Interviewer: The target is 6-carboxy-5,6,7,8-tetrahydropterin synthase, and the site is a patch of strands bordered by loops and helices.

The target sequence is: MHSVTVSHHVMIAHSLIGAVFGPAQQLHGATFVVEAELRREALDADGIVCDIGRALDLLKAVLGDFDYRNLDDVAEFRGHNTTTEFLAGEIHRRLARRIEEGALAPTDAAAIHSLRVVLRETPVAWAAYDAPLG

The starting design, a 74-residue minibinder, is: SPLTRTFKALDSDVYVFVNFLGEAMMYDEAGRIHRATGRLEQLTDDGIWAVTLRFDADPDREVTLIARLLDITR

Co-folded model of the target and the binder:
Amino acid sequence: MHSVTVSHHVMIAHSLIGAVFGPAQQLHGATFVVEAELRREALDADGIVCDIGRALDLLKAVLGDFDYRNLDDVAEFRGHNTTTEFLAGEIHRRLARRIEEGALAPTDAAAIHSLRVVLRETPVAWAAYDAPLG
Amino acid sequence: SPLTRTFKALDSDVYVFVNFLGEAMMYDEAGRIHRATGRLEQLTDDGIWAVTLRFDADPDREVTLIARLLDITR
């Protein structure tokens, strides 16, 4: 398959509940470098997966909903630890919804096979969520 | 080493988070977040730092906090 990846960072504050998290149970800051990868089987008539500029603008818009916030204060996350794994899934869900709503026009959402979201908090460890669109 | 470091001011309930790009959040005593850029200078070997902030809302002024680096990783 052909792919295009766009990247942008997001800065948040949060705390994690559970003894397994040790010091991360305290309020702390985190920055994630977020990668969104779009895959399709065949290139379009212009020889592309989608407009990279639109894909990047979409990623920035979705990450803007998290940026410079204490995620402990986000009501829709109540009852969840905002782990790297959890945020990868949540960002994926929001990106997928926007793509289905036409955010990549003129590229049809049906032309995109799958979306993979990777969150890198350190150079040596990251989490991801990967699923088909639709 | 994390992409963001967490600091606690020595003389108040102020927290500052500074990332690898120098972007910063200051969490004030009222629990409000202030966006800033930050510069870091280690003052002691046991984790006391000078954190110099330039707030986005007042870019002509710098504020320096003396703070302890918290060792926080996931």

How should I read the comparisons?

Designer: The structures and binding effects are all computed, with none tested by experiment. Each mutant is compared with the template, the best design so far, and a swap carries forward only if it improves on that.

Interviewer: How does T73S affect recognition of the target?

Designer: Predicted recognition looks essentially the same. In this binder loop, threonine and serine both only graze target Phe21 and Ala24, so the missing methyl probably matters little.

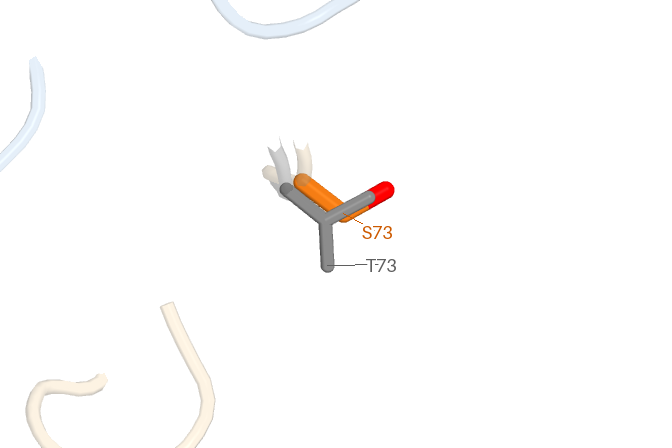
T73S is shown with the old side chain gray and the new one orange; target residues, blue in the close-ups, are too distant to appear here. Throughout, dashed lines are the polar contacts of just the one model drawn; the discussion ignores those that don't recur across predictions.

Interviewer: Does L40P damage binding?

Designer: It doesn't; modeled binding is stable. Neither residue makes lasting contact with the target from the binder's fourth strand. Proline often disrupts strands, but no penalty shows here.

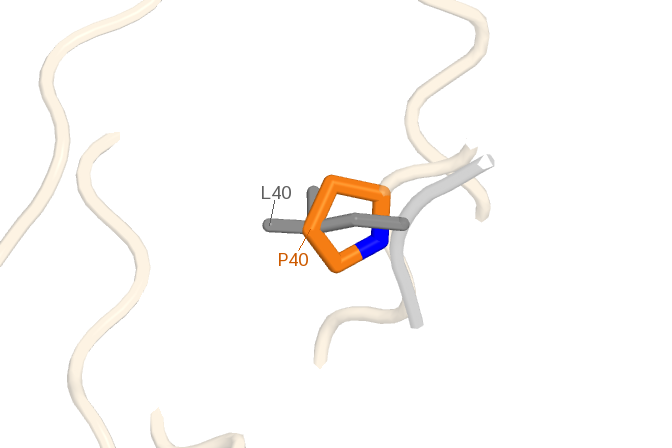
L40P is shown with no target residue close enough to draw.

Interviewer: Should P2A be considered a gain-of-binding mutant?

Designer: No, the prediction is neutral. Near the start of the binder chain, proline and alanine alike just brush target Glu121 and Thr122.

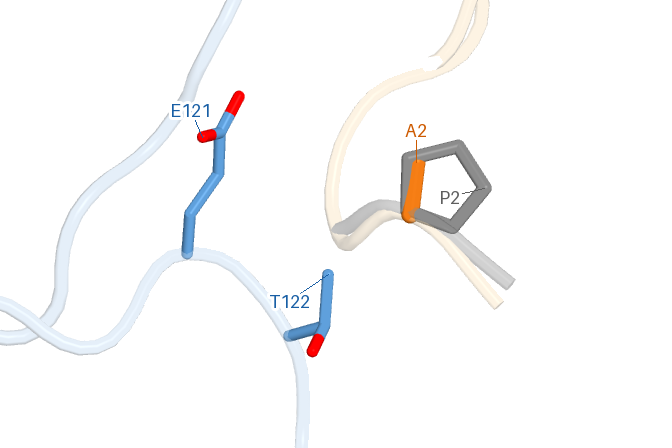
P2A is shown beside target Glu121 and Thr122.

Interviewer: How would F20M change the interaction?

Designer: It is predicted to strengthen it, and this mutant becomes the template. Binder Phe20, in a loop, rests against target Thr31, whereas methionine finds no steady partner. Meanwhile, binder Ser1 gains a hydrogen bond to the backbone of target Arg120 and settles against Glu121 and Thr122. Binder Leu3, Asn19 and Ile33 lose their packing against target Glu121, Met11 and Arg69, respectively. The benefit may be indirect, with removal of the rigid ring letting the binder sit differently.

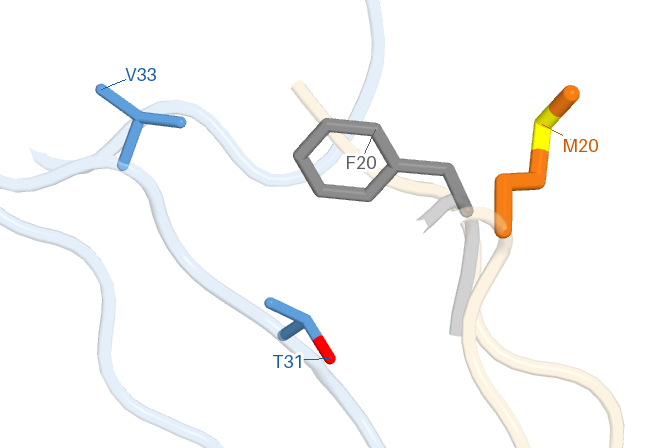
F20M is shown with target Thr31 and Val33.

Interviewer: What is the expected outcome of R35E relative to that template?

Designer: Binding is likely impaired. Both side chains reach from the binder's fourth strand to target Tyr68, though binder Ser1 loses touch with target Glu121. The reversed charge may be unwelcome near target Asp67, but the contacts alone don't establish that.

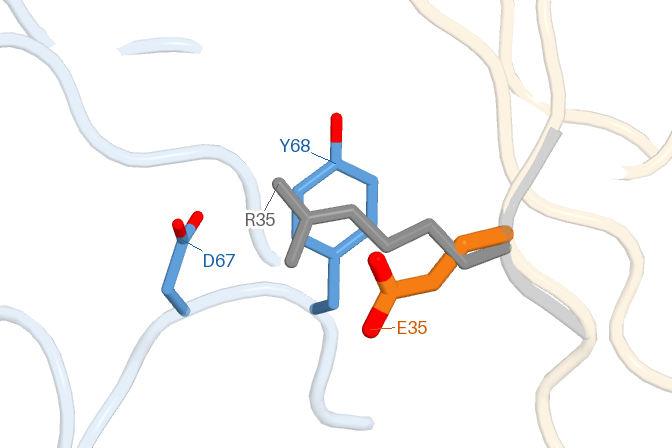
R35E is shown with target Asp67 and Tyr68.

Interviewer: What does I72W do to recognition?

Designer: Recognition suffers in the prediction. Binder Ile72, in a loop, nestles against target Pro23, Ala24 and His28, while tryptophan keeps only Pro23. The broad ring probably fits poorly where a compact, branched side chain sits well.

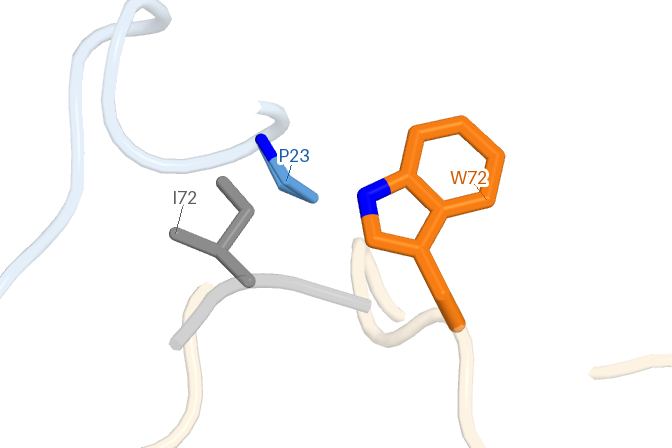
I72W is shown near target Pro23, with the old binder laid onto the new pose.

Interviewer: Assess whether S1N damages binding.

Designer: It doesn't; predicted binding holds steady. At the binder's tip, asparagine keeps serine's hydrogen bond to the backbone of target Arg120 and adds one to that of Thr122. It still lies against Thr122, but trades packing against target Arg120 and Glu121 for Pro123. These changes seem to balance.

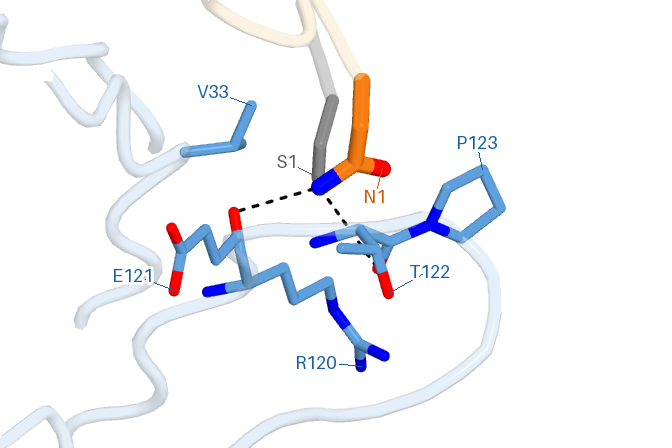
S1N is shown with target Val33, Arg120, Glu121, Thr122 and Pro123.

Interviewer: Does R32K count as a gain-of-binding swap?

Designer: No, its computed effect is neutral. It preserves the positive charge on the binder's fourth strand, and neither side chain consistently meets the target.

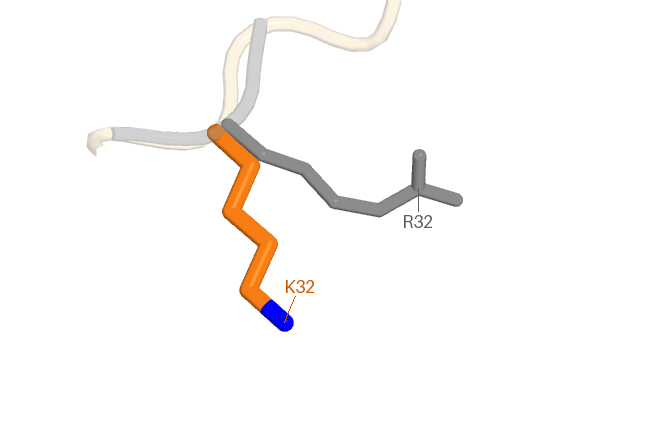
R32K is shown without any nearby target residue.

Interviewer: How would T73S change the interaction now that the template carries F20M?

Designer: It isn't expected to change it. Binder Thr73 skims target Phe21 and Ala24, and serine loses even that faint contact, apparently at no cost.

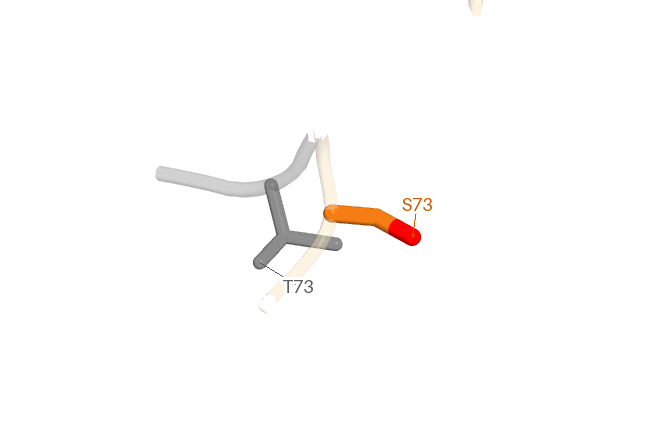
T73S is shown with no target residue in drawing range.

Interviewer: Give me the expected outcome of N19E.

Designer: Binding is likely to be severely impaired relative to the template. Asn19, on the binder's second strand, hydrogen-bonds to target Thr31, whereas glutamate only grazes Thr31 and Met11. Binder Ser1 also loses its hold on target Arg120 and Thr122. New contacts, including a hydrogen bond from binder Glu23 to target Tyr68, don't compensate. Glutamate is longer, charged and lacks asparagine's hydrogen-bond donor, and any of these differences could spoil the fit.

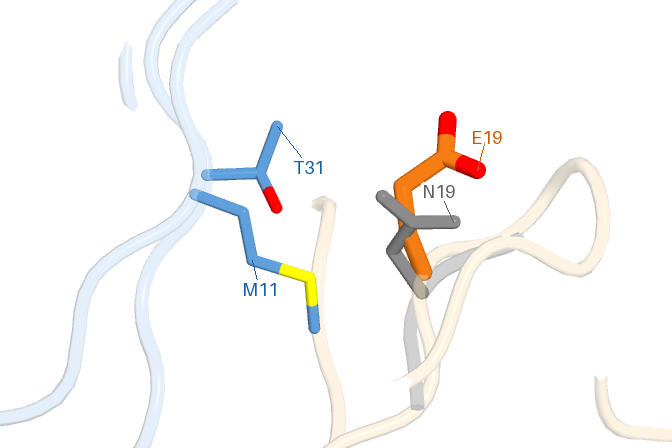
N19E is shown with target Met11 and Thr31.

Interviewer: Help me understand the effect of F17W on recognition.

Designer: Predicted recognition suffers greatly. Phe17, on the binder's second strand, lies against target Ala13, Leu27, His28 and Gly29. Tryptophan exchanges His28 for target Met11. Binder Ile33 gains contact with target Arg69 and Asn70, but binder Ser1 lets go of target Arg120, Glu121 and Thr122. The larger ring may push the binder out of its preferred position.

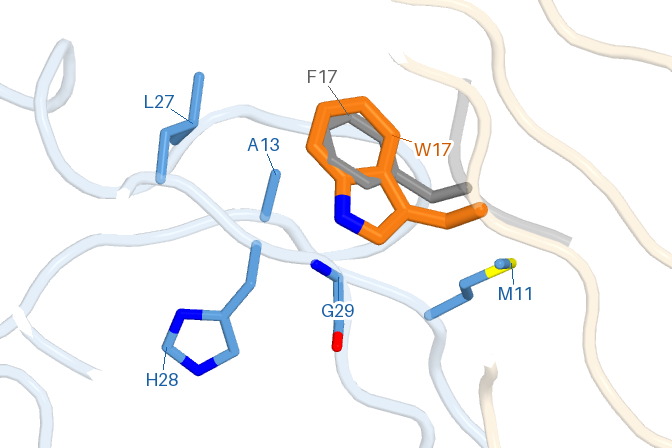
F17W is shown with target Met11, Ala13, Leu27, His28 and Gly29.

Interviewer: Does Y27Q harm binding?

Designer: It doesn't; predicted binding improves, and Y27Q joins F20M in the template. Tyr27, on the binder's third strand, leans on target Leu27 and Asn70 and hydrogen-bonds to Asn70 and Asp73. Glutamine keeps only a hydrogen bond to Asn70, while binder Met25 gains contact with target Arg69. Perhaps the slimmer amide satisfies Asn70 while letting the strand sit more snugly. A side chain with fewer contacts can still make a better design.

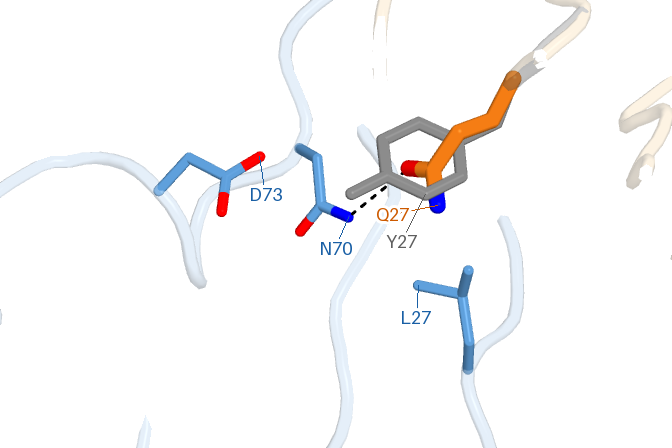
Y27Q is shown with target Leu27, Asn70 and Asp73.

Interviewer: On this template, is P2A a gain-of-binding mutant?

Designer: No, it is modeled as neutral. Binder Pro2 now touches target Thr31, and alanine gives that up. Binder Leu21 gains contact with target His9, which may offset the loss.

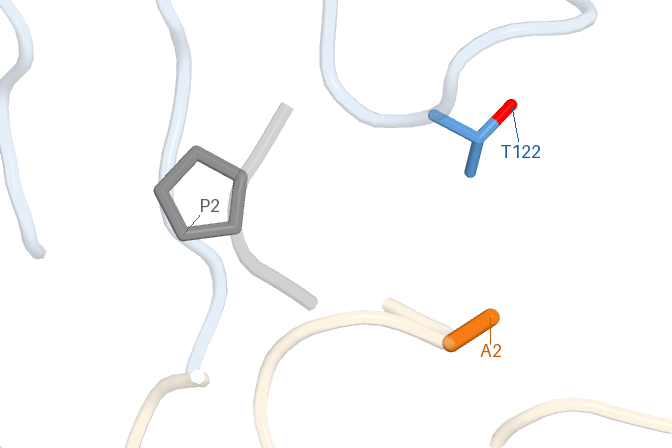
P2A is shown near target Thr122, with the old binder laid onto the new pose.

Interviewer: How would Q42R alter the interaction?

Designer: By the prediction, it likely wouldn't. The swap adds a positive charge to the binder's fourth strand, but neither glutamine nor arginine has a regular partner on the target.

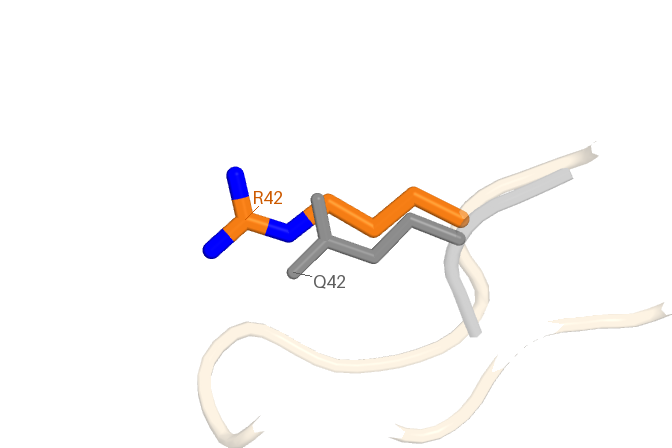
Q42R is shown with no target residue near enough to include.

Interviewer: What outcome is expected for F17W with Y27Q in place?

Designer: Binding is likely impaired relative to the template. This time tryptophan retains phenylalanine's contacts with target Ala13, Leu27, His28 and Gly29, so losing His28 can't explain both results. In both mutants, binder Ser1 loses its bond to target Arg120 and its packing against Thr122. Here binder Pro2 also leaves target Thr31. That suggests the extra bulk disturbs the fit farther away.

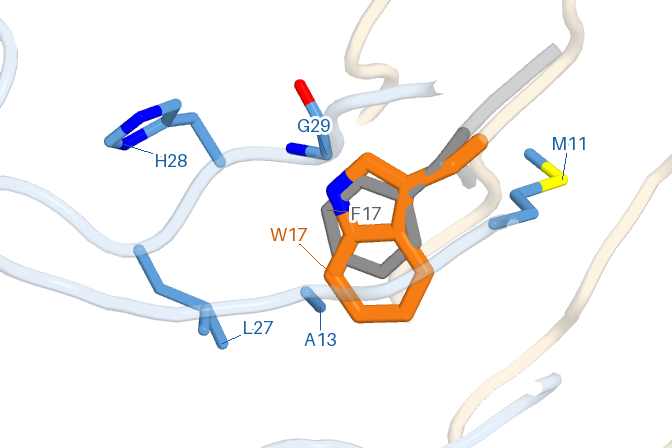
F17W is shown among target Met11, Ala13, Leu27, His28 and Gly29.

Interviewer: How well does the binder recognize the target with S1G?

Designer: Modeled recognition looks much the same. Binder Ser1 bonds to the backbone of target Arg120 and touches Glu121 and Thr122. Glycine uses its own backbone to hydrogen-bond with those of Arg120 and Glu121, while binder Leu3 slips off target Thr122. Backbone pairing seems able to stand in for the side chain.

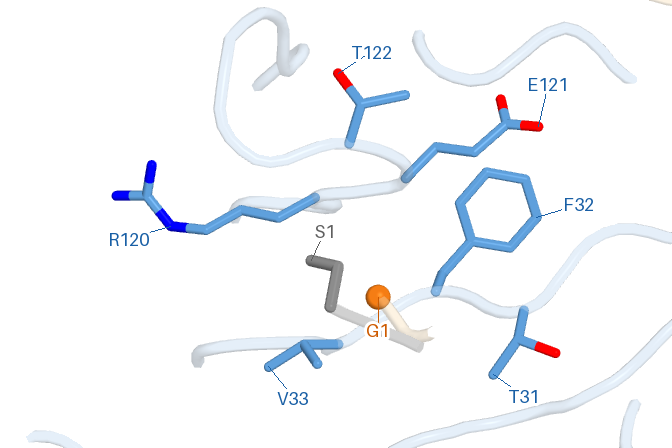
S1G is shown with target Thr31, Phe32, Val33, Arg120, Glu121 and Thr122.

Interviewer: Which design is best overall?

Designer: The one carrying F20M and Y27Q, which is predicted to bind far better than the start and has a confidently modeled interface.

Its sequence is: SPLTRTFKALDSDVYVFVNMLGEAMMQDEAGRIHRATGRLEQLTDDGIWAVTLRFDADPDREVTLIARLLDITR

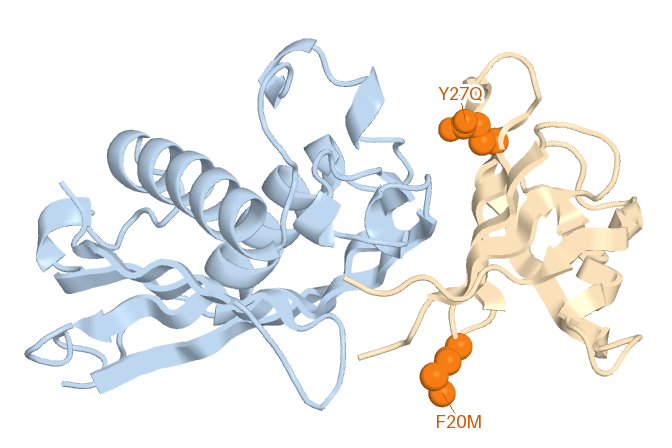
The final complex is shown with the target pale blue, the binder pale orange, and the side chains changed by F20M and Y27Q as orange spheres.

Interviewer: What does this target want from a binder?

Designer: The predictions favor well-sized hydrophobic side chains alongside neutral hydrogen-bonding ones. Binder Phe17 covers target Ala13 and Leu27 through Gly29, and binder Ile72 fits against target Pro23, Ala24, Gln26 and His28. Amides suit binder positions 19 and 27, with asparagine meeting target Thr31 and glutamine meeting target Asn70. Methionine is preferred to phenylalanine at binder position 20, and arginine to glutamate at 35, beside target Tyr68. The binder's first residue bonds to the target backbone whether it is serine, asparagine or glycine.

Other modeled contacts go untested by swaps. Binder Thr4 and Thr6 hydrogen-bond to the target backbone at Thr31 and Gly29, and binder Glu23 bonds to target His9. Binder Met25 spans target Met11, Ile12, Tyr68 and Arg69, while binder Arg74 forms a salt bridge with target Glu85.

The predictions argue against tryptophan at binder positions 17 and 72, and against glutamate at 19 and 35.